The target is the phosphate starvation-inducible protein PhoH from Bacillales.

Target sequence: MKVAILDNGYSFHHRFFQMEEFAYMYDDVLQIRQLHTYDLSQYDTLIVNDRMSLLLLKRYQSYFIKFLQEGKRLVVFGEVLDNWLPGVYWENSEVNFSWWVKEHGDLPLTANNIDHPLYQYVCLSDMKWHYHGTFKVPEGAKSLVDTPDGRSIIYTDDVSYNGELVITTLDPIFHIGLGFIDQSKPFLHGMAKWLKKEVRERTS

Starting nanobody, with both chains numbered sequentially: QVQLQESGGGLVQPGGSLRLSCAASGTLIRLSIMGWYRQAPGKERELVASISDTDIIDYAESVEGRFTISRDNVKNTLYLQMNSLKPEDTAMYYCRDEIFLSWGQGTQVTVSS

Modelled complex:
């Protein structure tokens, strides 16, 4: 089974997909404007890239829902505004950009469900960078990184759908495509290795 | 620090036109991805038009053919030309810089007979 990732055609997406460093992360790059033209049945995992157009995400909402209902994995980076993915509850966060300008600043995030296989590839510090929102975690879903107020930066959900949702507020592809590679690269490599390992195991 | 200031809202009759402006500072609109959002009372904020840093333009189906997004790189200003306005277009309109995820304060558009 294969991994597809969506491209919105923004300059930082284009630059990211030209990098050989992350080419192992996906088998195919699909143009979201043409999503209706692809045969999605061949993919086990579909990655919704960060900073995608909300208009296009809404236009193709039924494709994401169908993918999940077919028992497949949807991986989502970033904002869920205007209900483009039903069952996901995003709340805008106050800006926390200033923590990184303060010497020795820290984000008060905590690891949860540390037995999850993702933690074989990333640690909490790889996920402690600025974020623009938080998720309410649905009943039965598993938060991997908690905020102090009981919301989540990243969670997995294999109970609300026939498939699995893997979702994070983090936007590593945007940062890497802009040339900001600090903690974004270690996190994205860890995610990529976990997802590719899981695909092999699911097909064997 | 990105600052976005909308103007040009107002009261207009159905079928009328308005042009919204969003003056930007702390960002270059030519190098950014810009969006016009609207929020009607009791509804979620929805994106109605966007223009990318590569001049890719997208519209919501509800406004396509009636609204035109554009920018003036010299004035560093984003525009939304709204024609054939309908009561359903009544909302607070916001511009947003999609790179910095920064919002303007909004300008009210009211379409009533």

All structures and binding effects described here are computed predictions, not experimental findings.

## Round 1: Asp53Ser

Asp53, in the nanobody's CDR2, hydrogen-bonded to the target's Ser11. With serine in its place, the design was inferior by the score to the starting nanobody, which remained the template. Ser53 held no steady contact, probably because its shorter, neutral side chain could not reproduce the carboxylate's bond.

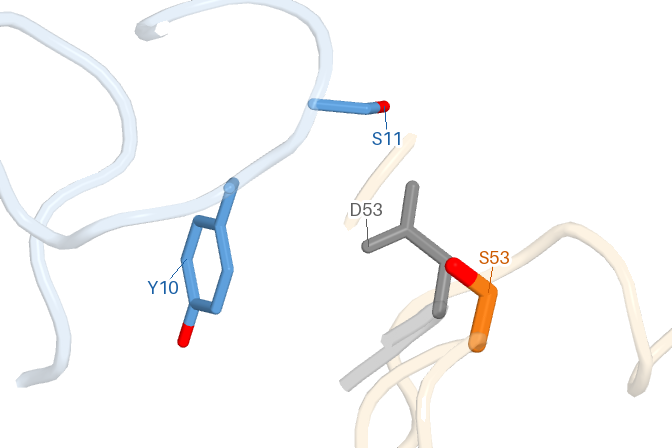
Asp53Ser near target Tyr10 and Ser11, with the old side chain in gray, the new one in orange and target residues in blue. Dashes in these pictures mark polar contacts in a single prediction; the text counts only contacts that most of the models share.

## Round 2: Ile33Lys

Ile33 in CDR1 rested against the target's Tyr10 and Phe12. Lysine was predicted to be very harmful and was dropped. The complex could no longer be modelled reliably, plausibly because a charge had been forced onto an aromatic patch.

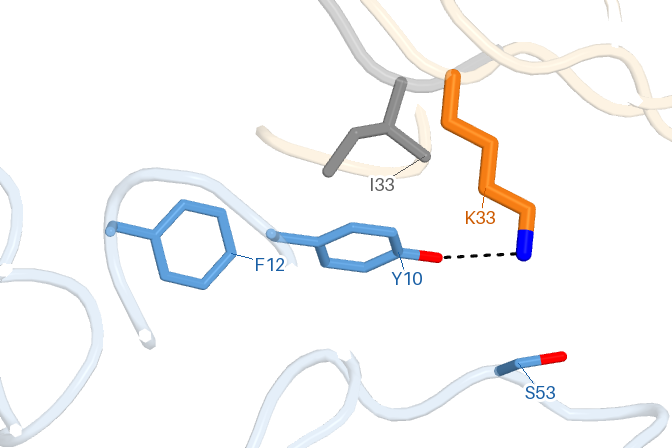
Ile33Lys beside target Tyr10, Phe12 and Ser53.

## Round 3: Asp53Thr, Asp58Arg and Glu98Gln

In CDR2, Asp53 bonded to target Ser11 and Asp58 formed a salt bridge with target Arg33, while CDR3's Glu98 made a backbone hydrogen bond with target Arg51. Together the swaps underperformed badly in silico, and the template stood. No dependable binding geometry emerged. Setting one arginine opposite another was a likely problem, although none of the swaps was isolated.

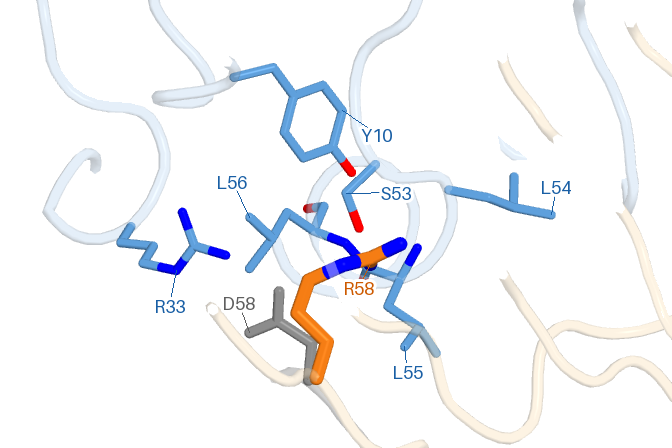
Asp58Arg laid onto the earlier design's pose, with target Tyr10, Arg33, Leu54 and Leu55.

## Round 4: Ser50Ala

Ser50 in CDR2 only grazed the target's Leu55. Removing its hydroxyl was predicted to weaken binding, so serine stayed. Ala50 had no persistent partner, but losing so faint a contact hardly explained the result.

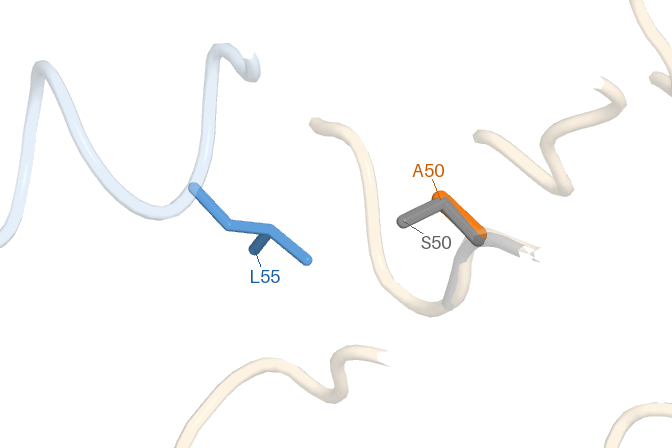
Ser50Ala next to target Leu55.

## Round 5: Arg96Lys, Glu98Tyr and Ile99Val

These swaps all fell in CDR3. Arg96 paired with target Glu79, Glu98 and Ile99 made backbone hydrogen bonds with target Arg51, and Ile99 also lay against target Phe12 and Phe174.

By the score the variant was far inferior, and it was discarded. The salt bridge and backbone bonds survived, and the binder's Leu101 gained contact with Glu79, but Val99 reached Phe174 without Phe12. That thinner packing may have contributed, though the other swaps could share the blame.

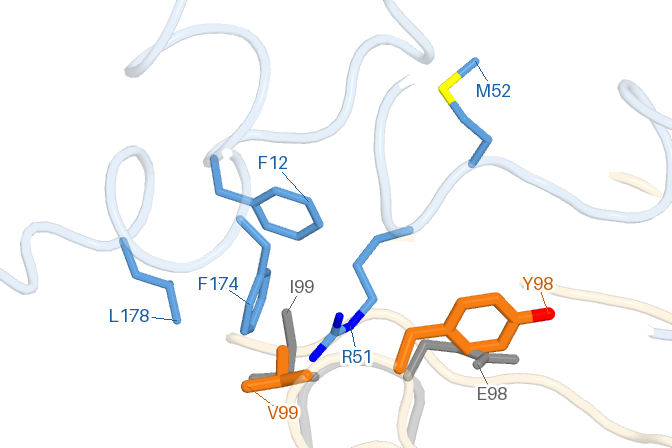
Ile99Val and Glu98Tyr among target Phe12, Arg51, Phe174 and Leu178.

## Round 6: Ile99Met

Ile99, lodged against target Phe12 and Phe174, was now changed alone. Methionine outperformed it in silico, and this design became the template. Met99 kept both phenylalanines and the backbone bond to Arg51 while adding target Leu178, so its longer, flexible chain seemed to fill the hydrophobic patch better. The binder's framework Glu46 also no longer sat near the like charge of target Asp82.

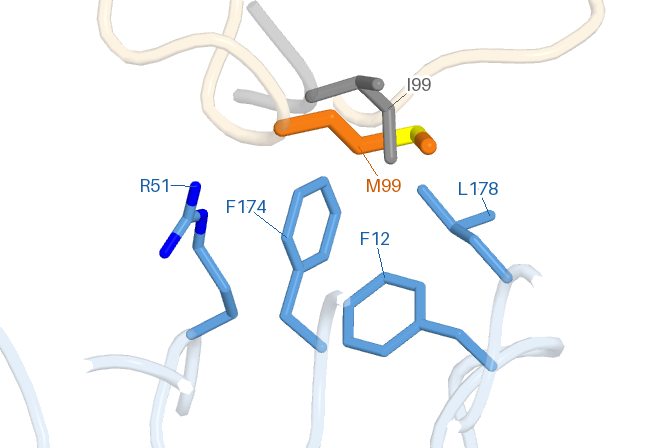
Ile99Met with target Phe12, Arg51, Phe174 and Leu178.

## Round 7: Asp53Tyr, Ile56Asn and Tyr59Ala

Within CDR2, Asp53 bonded to target Ser11, Ile56 brushed target Arg33, and Tyr59 lightly touched target Leu55 and Arg59. The combination was predicted to be harmful and was not kept.

Tyr53 actually leaned on Ser11 and hydrogen-bonded to it, backbone included. However, Asn56 lost Arg33, Ala59 only skimmed Leu55, the binder's Ser52 came off target Tyr10, and its Glu46 was again near target Asp82. These changes may have outweighed the new bonding, with no single swap clearly responsible.

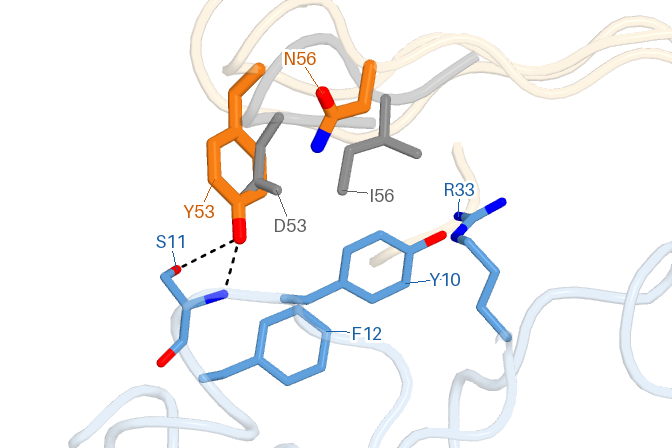
Asp53Tyr and Ile56Asn with target Tyr10, Ser11, Phe12 and Arg33.

## Round 8: Asp58Gly

This swap removed the CDR2 side chain that paired with target Arg33. Predicted binding weakened sharply, leaving the template unchanged. Gly58 managed only a glancing contact with target Leu55, and a new bond from framework Glu44 to the backbone of target Asn83 did not compensate. The lost salt bridge was the likeliest cause, perhaps compounded by glycine's flexibility.

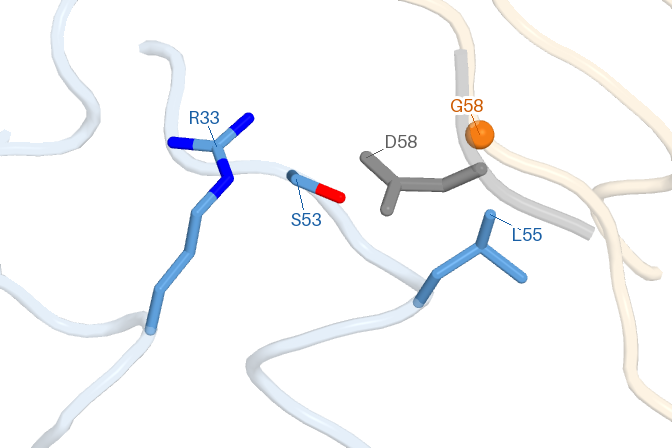
Asp58Gly near target Arg33, Ser53 and Leu55.

## Round 9: Ser52His, Asp53Tyr and Leu101Asn

CDR2's Ser52 sat against target Tyr10, with Asp53 bonded to target Ser11. In CDR3, Leu101 contacted target Arg51, Glu79 and His132. The variant fell far below the template by the score and was set aside. Its placement was too uncertain to read contacts from. Adjacent rings might have crowded CDR2, or asparagine might have forfeited the leucine's packing.

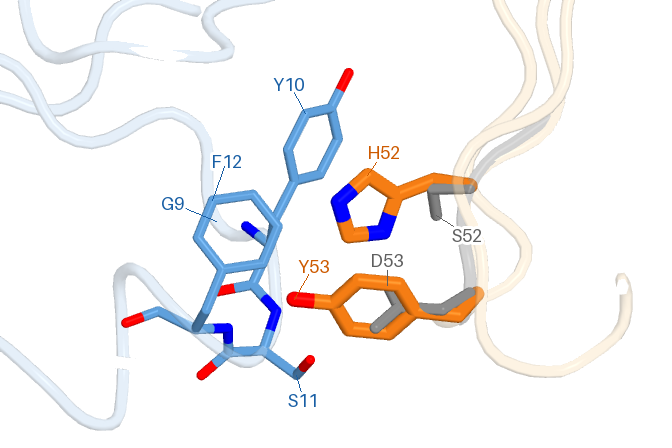
Asp53Tyr and Ser52His laid onto the earlier design's pose, beside target Gly9, Tyr10, Ser11 and Phe12.

## Round 10: Arg30Gly, Ile57Thr and Phe100Trp

Arg30 in CDR1, Ile57 in CDR2 and Phe100 in CDR3 all lacked a steady partner on the target. The set was predicted to strengthen binding, and all three swaps entered the template.

Gly30 and Thr57 remained unengaged, whereas Trp100 settled against target Phe174 and Leu178. The larger ring extending the hydrophobic contact beside Met99 was the natural explanation, but it was never tested alone.

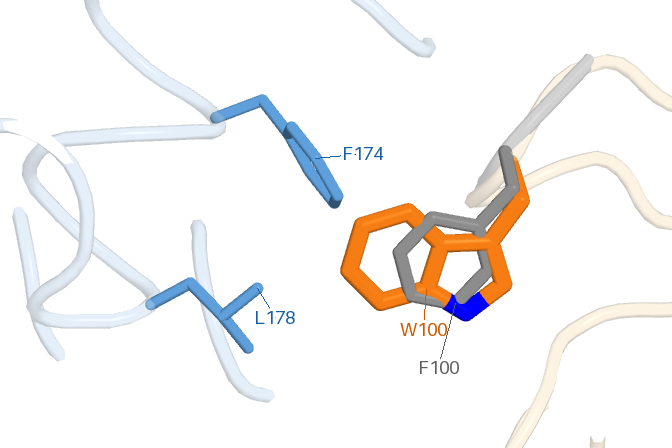
Phe100Trp with target Phe174 and Leu178.

## Round 11: Asp53Leu

In this template, Asp53 hydrogen-bonded to both the side chain and backbone of target Ser11. Leucine underperformed by a wide margin in silico and was rejected. It scarcely met Ser11, and the binder's Ser52 lost its contact with target Tyr10. A similarly sized side chain unable to hydrogen-bond apparently could not hold this part of CDR2 in place.

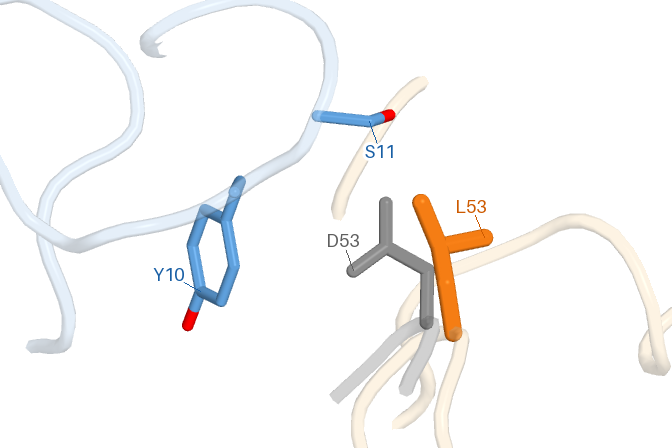
Asp53Leu beside target Tyr10 and Ser11.

## Round 12: Met99Phe

Met99 spanned target Phe12, Phe174 and Leu178. Phenylalanine proved inferior by the score, so methionine was retained. Phe99 kept the aromatic contacts and the backbone bond to Arg51 but missed Leu178, and the binder's Asp53 lost its bond to the Ser11 backbone. A rigid ring probably conformed less well to this patch.

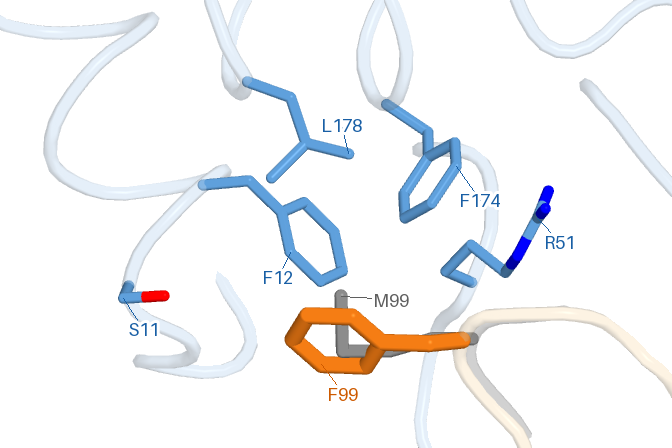
Met99Phe among target Ser11, Phe12, Arg51, Phe174 and Leu178.

## Round 13: Ser50Arg

Ser50, still in marginal contact with target Leu55, was exchanged for a long, charged residue. The swap was predicted to weaken binding greatly and went no further. Yet Arg50 hydrogen-bonded to target Tyr10 and lay against it and target Ser53, while framework Glu44 gained contacts with target Asp82. The added contacts did not explain the loss, though crowding or a partly buried charge might have.

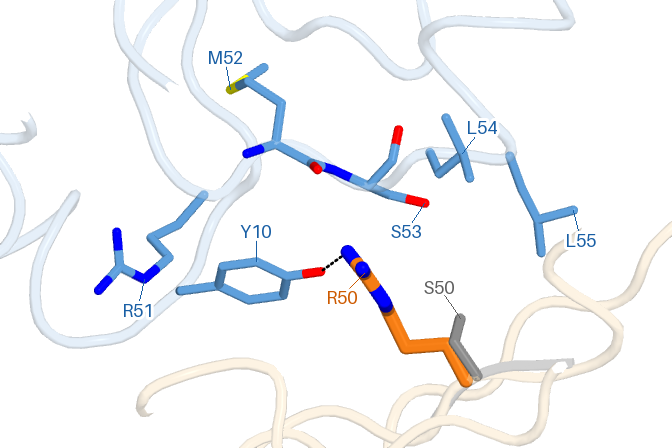
Ser50Arg with target Tyr10, Arg51, Ser53, Leu54 and Leu55.

## Round 14: Arg96Tyr

Arg96 supplied CDR3's salt bridge to target Glu79. The model predicted tyrosine to be very harmful, and arginine stayed. Tyr96 hardly reached Glu79, the binder's Leu47 lost target Leu54, and Met99 lost its backbone bond to target Arg51. This suggested that Arg96 helped seat a wider stretch of the interface.

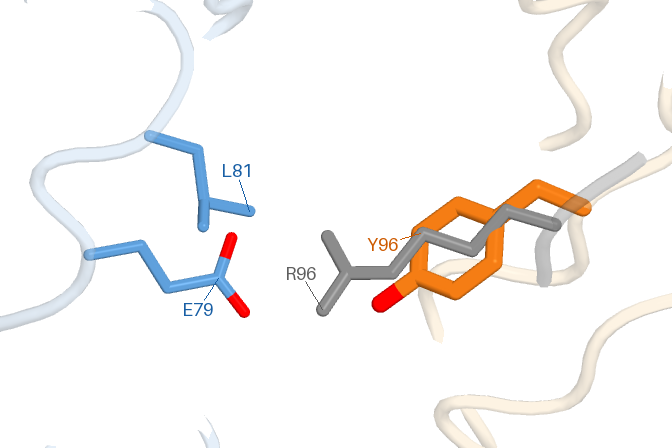
Arg96Tyr near target Glu79 and Leu81.

## Round 15: Ile56Arg

Ile56 in CDR2 made only a passing contact with target Arg33. The arginine variant was superior by the score and became the template. Arg56 lay against Arg33 despite their shared charge. Arginines can stack through their flat guanidinium groups, and the binder's nearby Asp58 may have offset the repulsion.

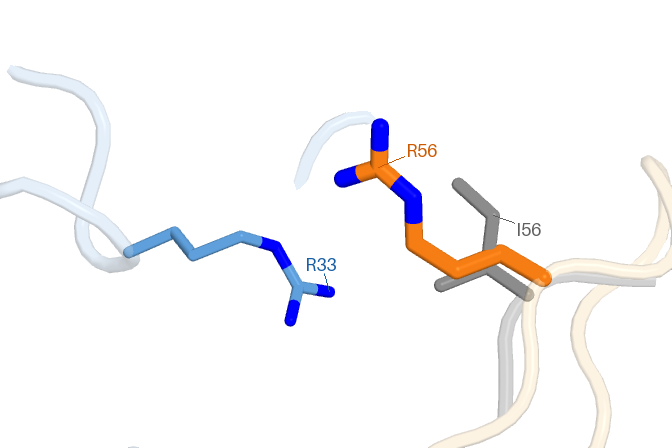
Ile56Arg alongside target Arg33.

## Round 16: Asp58Leu, Tyr59Trp and Arg96Glu

The binder's Asp58 and Arg96 formed salt bridges with target Arg33 and Glu79, respectively, while its Tyr59 skimmed target Leu55. This variant heavily underperformed the template in silico and was abandoned. It could not be placed with confidence, plausibly because both ion pairs were removed and an acid was introduced opposite Glu79. Trp59's own effect remained unknown.

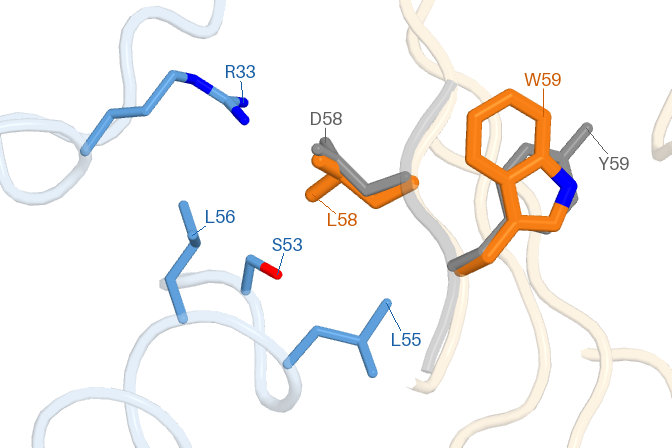
Asp58Leu and Tyr59Trp laid onto the earlier design's pose, with target Arg33, Ser53, Leu55 and Leu56.

## Round 17: Arg56Asp

The binder's Arg56 rested against target Arg33, and this swap reversed its charge. Aspartate was predicted to weaken binding, so the template was unchanged. Asp56 formed no salt bridge or other lasting contact. Reach seemed to matter more here than complementary charge.

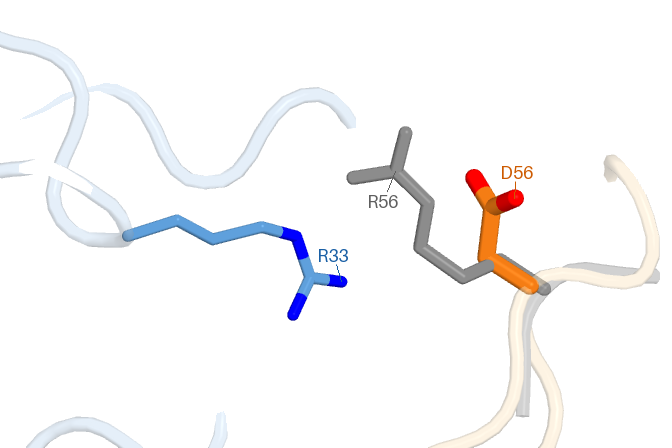
Arg56Asp near target Arg33.

## The resulting design

The best design came from round 15 and carried Arg30Gly, Ile56Arg, Ile57Thr, Ile99Met and Phe100Trp. It was far superior to the start by the score, with a confidently modelled interface in which Trp100 also touched target Phe180.

Its sequence: QVQLQESGGGLVQPGGSLRLSCAASGTLIGLSIMGWYRQAPGKERELVASISDTDRTDYAESVEGRFTISRDNVKNTLYLQMNSLKPEDTAMYYCRDEMWLSWGQGTQVTVSS

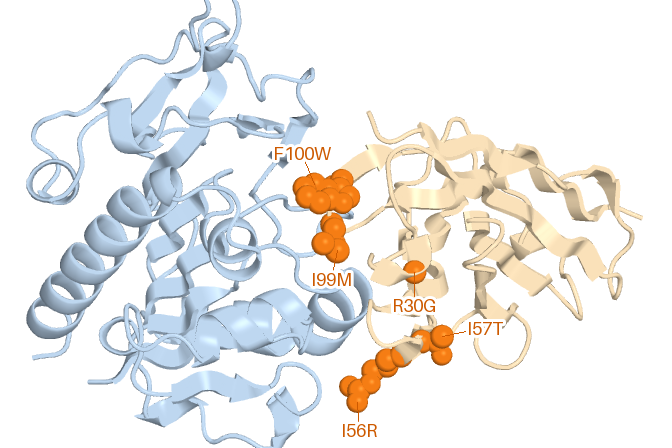
The whole final complex, with the target in pale blue, the binder in pale orange and side chains that differ from the start as orange spheres.

## What the predictions favored

The predictions favored hydrophobic coverage of the target's Phe12, Phe174, Leu178 and Phe180. Flexible methionine suited binder position 99 better than isoleucine or phenylalanine, and tryptophan at 100 extended that coverage, though its benefit was seen only alongside other swaps. Binder Ile33 covered target Tyr10 and Phe12, and Leu47 and Leu101 supplied further packing in the best design.

Around this core, the favored polar anchors were binder Asp58 with target Arg33, binder Arg96 with target Glu79, and binder Asp53 with target Ser11, supported by CDR3's backbone bonds to target Arg51. Binder position 56 did best with a long arginine lying against Arg33, and position 50 with its original small serine.

The predictions argued against lysine at binder position 33, arginine at 50, a short acid at 56, and removing either salt bridge or the hydrogen bonding at 53. Extra contacts and opposite charges did not by themselves ensure stronger predicted binding.